Shaping a minibinder around a tyrosine on a Flavobacteriia protein

A tyrosine stands out at this site on a cytosolic protein from Flavobacteriia, with a histidine on one side, an aspartate on the other and a partly hydrophobic helix nearby. The binder is a helical miniprotein of 79 residues. All structures here are modelled, and every effect on binding is a computed judgment of the interface, not a measurement.

Target sequence, possibly one domain of the protein: MFKKFFKTNDSDKEIKNVPALSWKPLQSEAQLEDIKAQSNVRLQIIYKHSSSCGISSMVLRQLEKSLIEFNGRADFYFLDLLSFRSVSNEVASRFQVLHQSPQLILLKNDTVVAHDSHYDLLQLPIEKYL

Starting binder: MSEEKKEEAAKFISFILKYLEMGGEEAIESFLRSALKSDDEKKEFYKNLSELFEYKGMPLTEEEAEEIWQIFLKMLKSQ

The predicted pose of the binder on its target:
């Protein structure tokens, strides 16, 4: 019972059927140069997700709901920390943002313009940076 | 409990309430029934609460965590 309410989102076939924020997988360090370059064209949003964090699935569900109106106006990258720790380390090093989980990082014009973590990330004013 | 802890506790409670509300009144009633039958929901709440407050540099005492749980239950029942 309690696992239904606080469960991490590691059974994610339902995610395939959720209408749909257009996540791009962030799975290699090479992508970070492209993301940085693309930040000169439109806002780049990197979301770091940990399925081992008790509130991560709750944050993800609320984040997707809040970001859906920005589809097509920003690029959304999903970084699975358990599978891609080296990429996560490179994000922290290259963009000089202390690693947190879950974490949202916003890039525009080659720079980090905002970041936040845990449920506080849901309060980031995305529209301000579009 | 300090004012900073009280503000963070209110944020945590609001976050959990909002998540439960996404499941509708049936999800809230199911949670309440489950919490009355066993301590499982309370234990998971404490785990998540303690992890967050340690991350924020504001570790909670057992008494503070219990107080936050009781406030959460009271607010949930008033939904």
């Amino acid at each position: 019972m309690f696992k239904k309410f606080f469960k991490t989102n590691d059974s994610d076939k339902e995610i395939k059927n959720v209408p749909a924020l257009s996540w791009k997988p962030l799975q290699s360090e090479a992508q970070l140069e492209d993301i940085k370059a693309q930040s000169n064209v439109r806002l780049q949003i990197i979301y770091k997700h940990s399925s081992s964090c008790g509130i991560s699935s709750m944050v993800l569900r609320q984040l997707e709901k809040s970001l859906i109106e920005f589809n097509g106006r920003a690029d959304f990258y999903f970084l699975d920390l358990l599978s891609f720790r080296s990429v996560s380390n490179e994000v922290a090093s290259r963009f000089q943002v202390l690693h947190q989980s879950p974490q949202l990082i916003l890039l525009k014009n080659d720079t980090v313009v905002a970041h936040d973590s845990h449920y506080d990330l849901l309060q980031l004013p995305i529209e301000k940076y579009l | 409990m300090s004012e900073e802890k009280k503000e963070e506790a209110a944020k945590f409670i609001s976050f959990i309430l909002k998540y439960l509300e996404m499941g509708g009144e049936e999800a809230i009633e199911s949670f309440l029934r489950s919490a009355l039958k066993s301590d499982d929901e309370k234990k998971e709440f404490y785990k998540n609460l303690s992890e967050l407050f340690e991350y924020k540099g504001m570790p909670l005492t057992e008494e503070e965590a219990e107080e936050i749980w009781q406030i959460f239950l009271k607010m949930l029942k008033s939904q």

The tyrosine is the target's Y119, and the nearby helix carries I55, M58, V59, R61 and Q62. The binder meets them with its first and third helices. Each trial makes one substitution in the current lead, which at the outset is the starting design.

The first trial is F15Y, in the binder's first helix, where the phenylalanine nestles among the target's I55, M58, V59, Q62, Y119 and L122. Computed binding goes down sharply, and the variant cannot be placed reliably on the target. Tyrosine adds only a hydroxyl, but this mostly hydrophobic pocket probably has no room or partner for it.

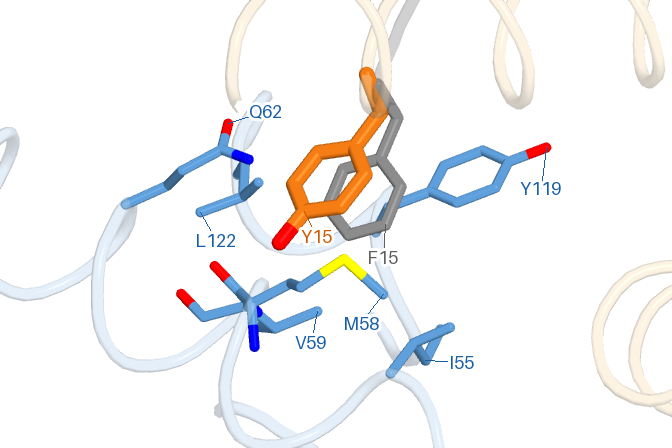
F15Y overlaid on the earlier pose near target I55, M58, V59, Q62, Y119 and L122, with the old side chain gray, the new one orange and the target's residues blue. Dashes in these pictures mark polar contacts in a single prediction; some don't hold up in repeat predictions, and the text doesn't count them.

N48R, in the third helix, replaces an asparagine that rests against the target's I55. The calculation strongly disfavors it. Again no dependable binding arrangement emerges, perhaps because a long, charged arginine is hard to fit beside a hydrophobic side chain.

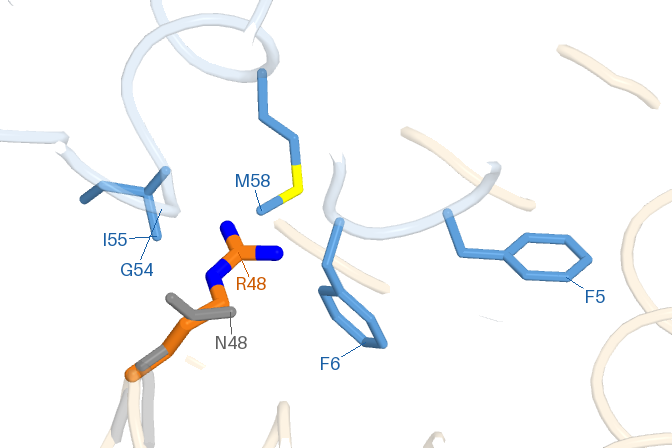
N48R overlaid on the earlier pose, with target F5, F6, G54, I55 and M58.

E44K reverses a charge in the third helix, where the glutamate lies against F2 and F6 near the target's N-terminus. The variant is expected to be a stronger binder and becomes the current lead. The lysine has no lasting contact with the target, although the binder's F15 gains a backbone hydrogen bond with the target's Q62. The benefit may be indirect, since the contacts at position 44 do not explain it.

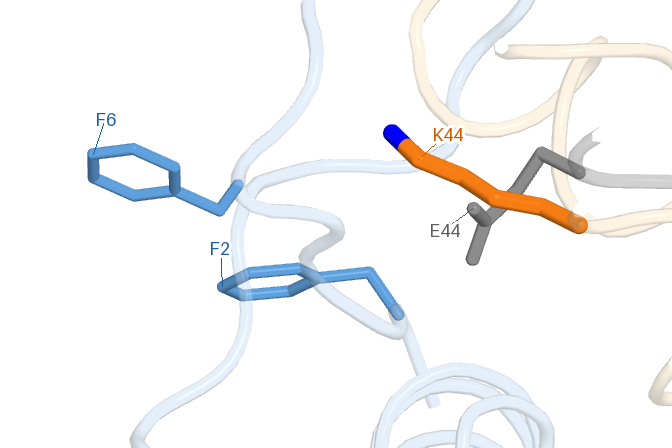
E44K with target F2 and F6.

K56R changes a third-helix lysine that forms a salt bridge with the target's D120. Though it keeps the positive charge, the substitution is predicted to be very harmful. Arginine still pairs with D120, but the binder sits differently on the target. Its longer reach and broader tip may make that pairing possible only at a cost to the fit elsewhere.

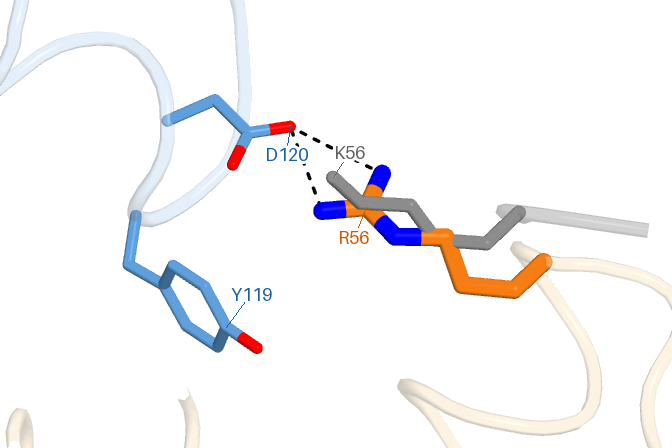
K56R with target Y119 and D120.

Next door, Y55R replaces a binder tyrosine that leans on the target's loop residues Q100 and H118. This variant is expected to be a much weaker binder, and its position on the target becomes uncertain. A flat, fairly rigid ring plausibly supports these loops in a way a flexible, charged chain cannot.

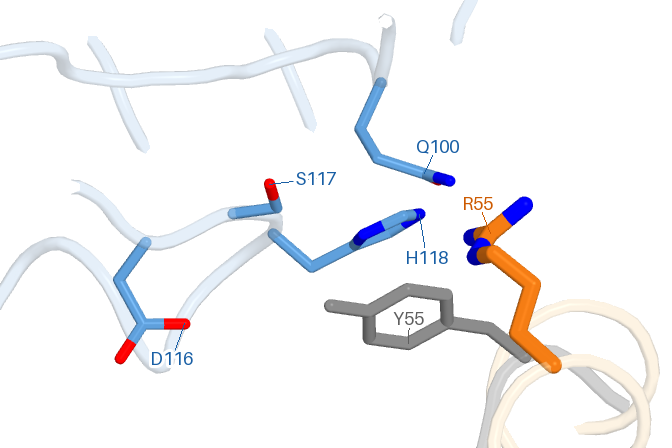
Y55R overlaid on the earlier pose, with target Q100, D116, S117 and H118.

G23E adds a side chain in the first helix, where the glycine only grazes the target's K7 and R61. Computed binding goes up, and the current lead now carries both E44K and G23E. The glutamate forms a salt bridge with R61. That pairing may account for the gain, and glutamate also generally suits a helix better than glycine does.

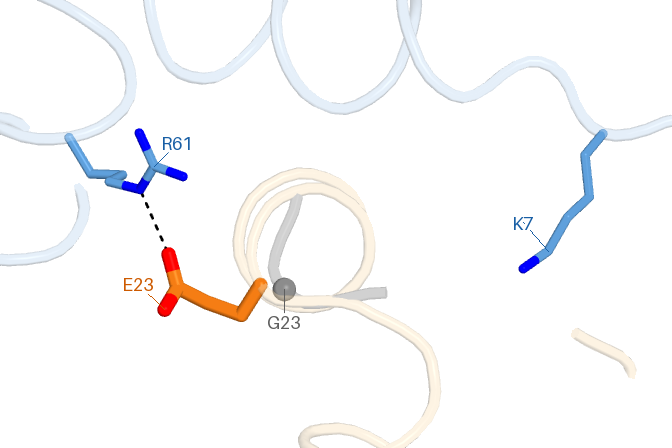
G23E with target K7 and R61.

K56H returns to the binder lysine paired with the target's D120. The calculation disfavors the substitution. Histidine, shorter and usually uncharged, hardly reaches D120, and the salt bridge is gone. Arginine keeps that bridge yet fares worse, so lysine's advantage seems to involve shape as well as charge.

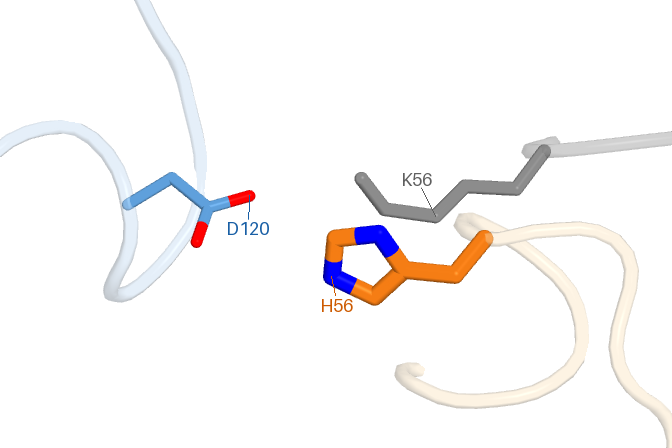
K56H with target D120.

E8Y alters a first-helix glutamate that hydrogen bonds with the target's Y119, through backbone and side chain, while sitting close to the like-charged D120. A large drop in computed binding follows, with no convincing placement for the binder. Any relief from charge repulsion is apparently outweighed by disturbing the polar links to Y119.

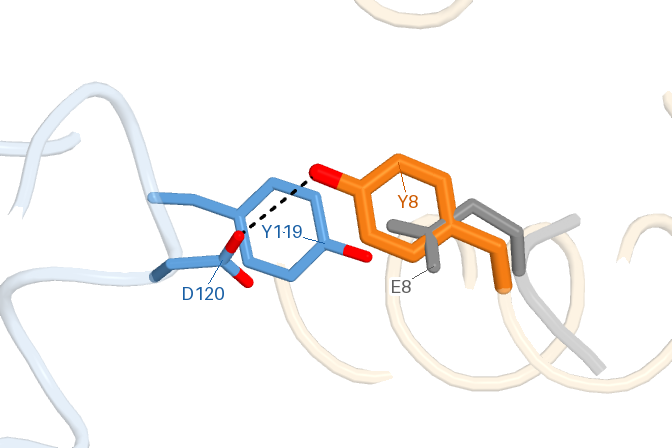
E8Y with target Y119 and D120.

F15M puts methionine in place of the binder ring that fills the pocket between the target's helix and Y119. It is predicted to be very harmful. Methionine keeps M58, Y119 and the backbone bond with Q62, but no longer lies against I55, V59, L122 or Q62, while the binder's E23 settles against R61. A slim, flexible chain probably leaves too much of the pocket empty.

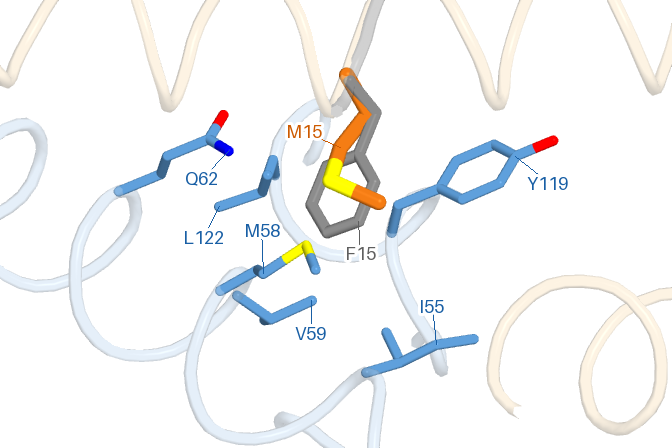
F15M with target I55, M58, V59, Q62, Y119 and L122.

E8I offers a branched hydrophobic residue in place of the binder glutamate that hydrogen bonds with the target's Y119. The result is expected to be a far weaker binder. Isoleucine only brushes Y119, and the hydrogen bonds disappear. Together with E8Y, this suggests that glutamate's particular bonding geometry is worth more here than added nonpolar surface.

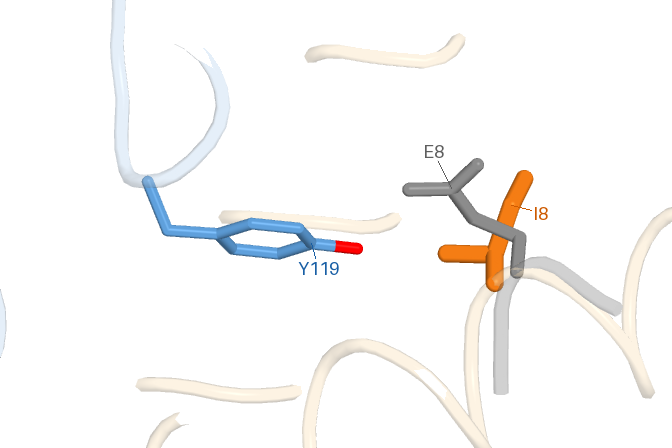
E8I with target Y119.

K18M removes the charge from a first-helix lysine lying along the target's Q62. Computed binding falls steeply. Methionine scarcely meets Q62, the binder moves on the target, and its S14 comes up against the target's F6. A polar tip may suit the neighborhood of a glutamine better, though one lost contact does not readily explain so large a change.

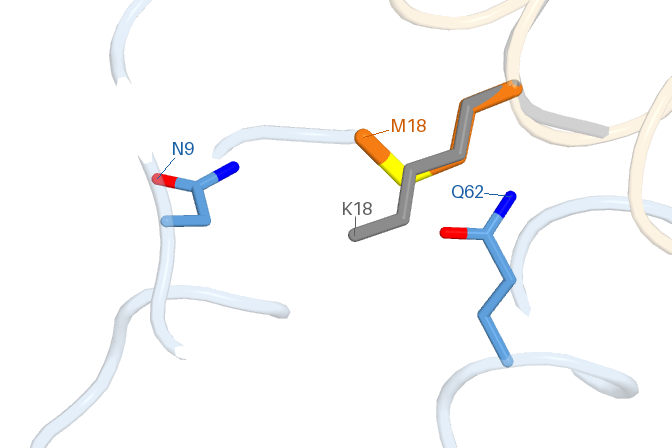
K18M with target N9 and Q62, the old binder overlaid on the new pose.

L52T, in the third helix, shortens a leucine that touches the target's H118 and Y119. The calculation favors it, and it joins E44K and G23E in the current lead. Threonine touches the same residues, so the contacts leave the gain unexplained. One possibility is that a smaller, partly polar side chain fits more comfortably against these rings.

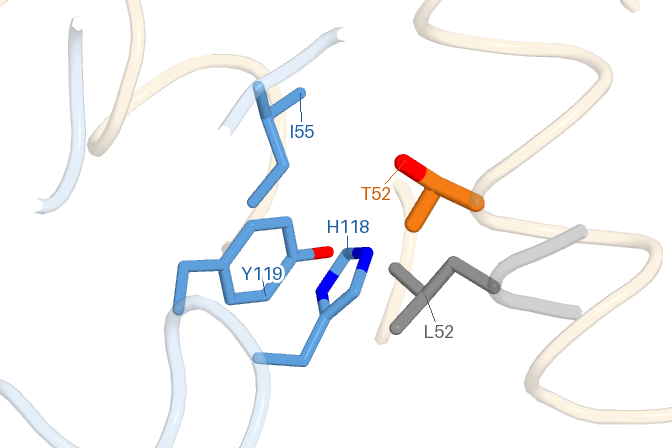
L52T with target I55, H118 and Y119.

F15A trims the binder's pocket-filling phenylalanine, which spans from the target's I55 to L122, to a methyl group. The variant is expected to be a much weaker binder. Alanine retains only Y119, the binder changes position, and its M22 loses touch with the target's R61. The ring seems to hold the first helix in place as well as filling space.

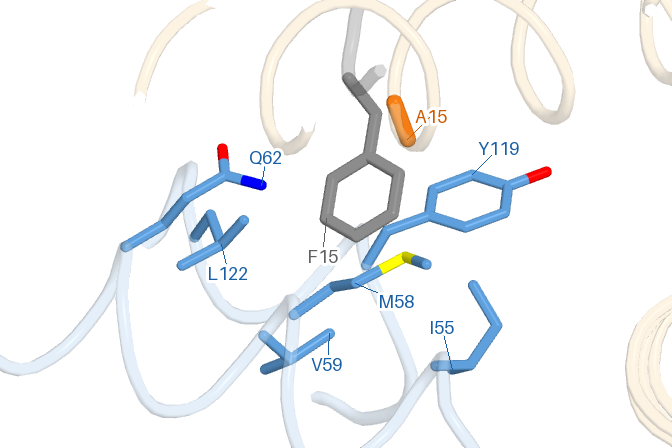
F15A with target I55, M58, V59, Q62, Y119 and L122.

F15S tries a small polar residue where the binder's ring meets the target's I55, M58, V59 and their neighbors. This is strongly disfavored by the calculation, which finds no trustworthy arrangement of the complex. Serine likely combines the drawbacks of a vacant pocket and a hydroxyl in greasy surroundings.

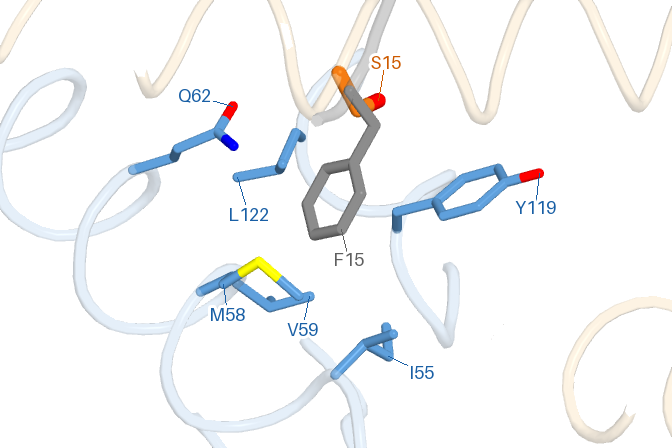
F15S overlaid on the earlier pose, with target I55, M58, V59, Q62, Y119 and L122.

F15L exchanges the same ring, in the same hydrophobic pocket, for a branched aliphatic chain. Computed binding goes down, though less than with the other replacements here. Leucine keeps the target's I55, M58 and Y119 and the backbone bond with Q62, but falls short of V59 and L122, while the binder's E8 rests more against Y119. Its compact hydrophobic bulk appears to be a partial stand-in for phenylalanine.

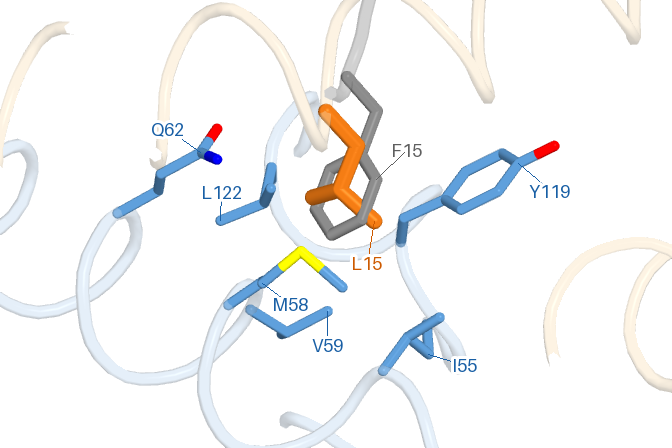
F15L with target I55, M58, V59, Q62, Y119 and L122.

E23G undoes an earlier substitution, removing the binder glutamate that pairs with the target's R61. It is predicted to be harmless, with no gain either, so the current lead keeps E23. Glycine makes no persistent contact. This casts doubt on the salt bridge's importance: the earlier benefit may have been marginal, or may matter less with T52 present.

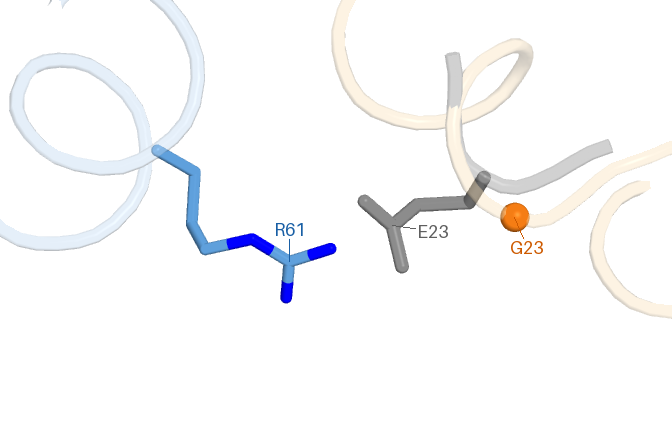
E23G with target R61.

M22F introduces a ring in the first helix, where methionine stretches across the target's R61, Q62 and K65. The variant is expected to be a weaker binder. Phenylalanine touches Q62 and K65 and gains a backbone hydrogen bond with K65, but it gives up R61, which the binder's E23 now lies against, and the whole binder is displaced. A pliable chain probably follows these long polar side chains better than a stiff ring.

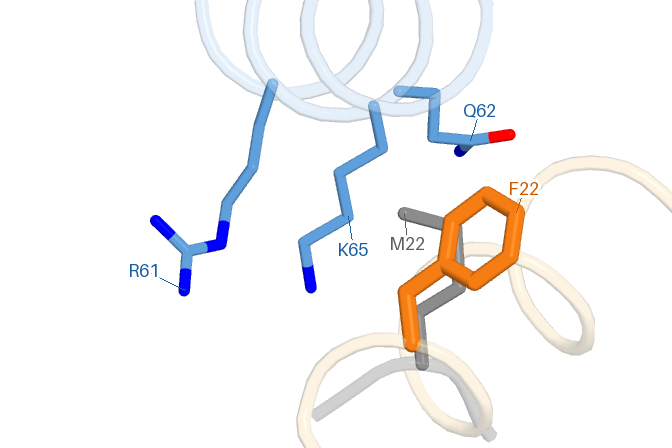
M22F with target R61, Q62 and K65.

Y19E replaces a first-helix tyrosine that covers the target's M58 and R61. Computed binding stays about level, and the current lead retains Y19. The glutamate still touches M58, forms a salt bridge with R61 and hydrogen bonds with Q62, but the binder's E23 loses its own bridge to R61. The new polar contacts seem to trade against old ones instead of adding to them.

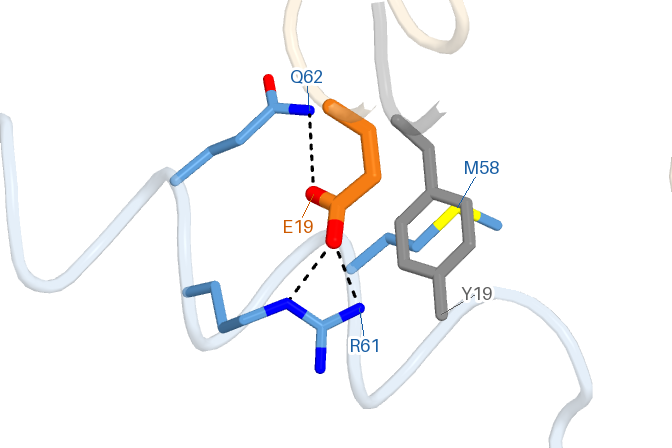
Y19E with target M58, R61 and Q62.

F12L changes a first-helix phenylalanine that lies against the target's Y119 and shares a backbone hydrogen bond with it. The substitution is predicted to be harmful. Leucine stays in contact with Y119, but the hydrogen bond is lost. The larger ring may hold the tyrosine where that bond can form.

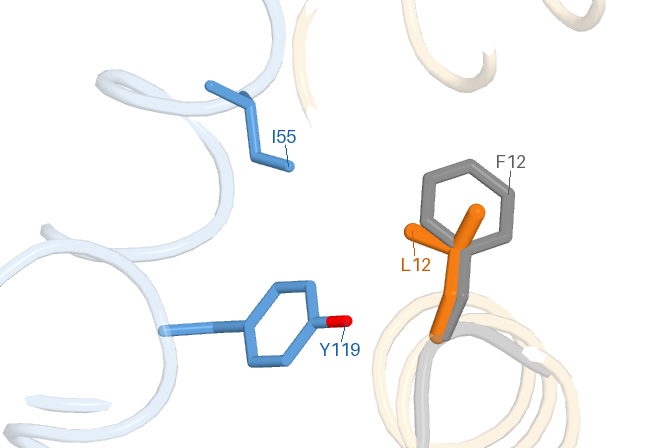
F12L with target I55 and Y119.

The best design overall carries G23E, E44K and L52T. It is expected to be a much stronger binder than the starting design, and its interface is modelled with confidence.

Final binder: MSEEKKEEAAKFISFILKYLEMEGEEAIESFLRSALKSDDEKKKFYKNLSETFEYKGMPLTEEEAEEIWQIFLKMLKSQ

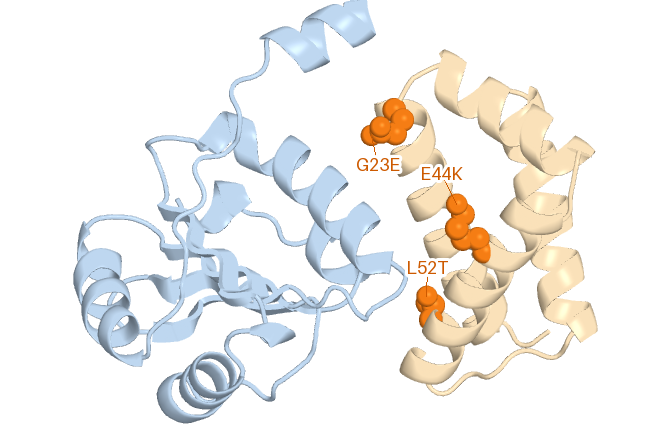
The final complex, with the target pale blue, the binder pale orange and the side chains that differ from the start shown as orange spheres.

What the predictions favor on this target is a well-filled hydrophobic pocket and a close fit around Y119. Binder position 15 wants phenylalanine, reaching the target's I55, M58, V59, Q62, Y119 and L122. Leucine is the least costly alternative tried, while methionine, small residues and even tyrosine are heavily penalized. Around Y119, the calculation prefers a hydrogen-bonding glutamate at binder position 8, an aromatic ring at 12 and a compact threonine at 52.

Toward the edges, the predictions favor tyrosine at binder position 55 against the target's Q100 and H118, lysine at 56 for D120, lysine at 18 beside Q62 and a flexible methionine at 22. Lysine is preferred to glutamate at 44, without an evident direct partner. The target's R61 is more accommodating: either glutamate at 19 or glutamate at 23 can pair with it, and the bridge appears optional.

The things to avoid, by these predictions, are arginine at binder positions 48, 55 and 56, hydrophobic replacements at 8 and 18, and a rigid ring at 22. Even a conservative substitution deserves caution here, because keeping a charge or an aromatic ring does not guarantee keeping the fit.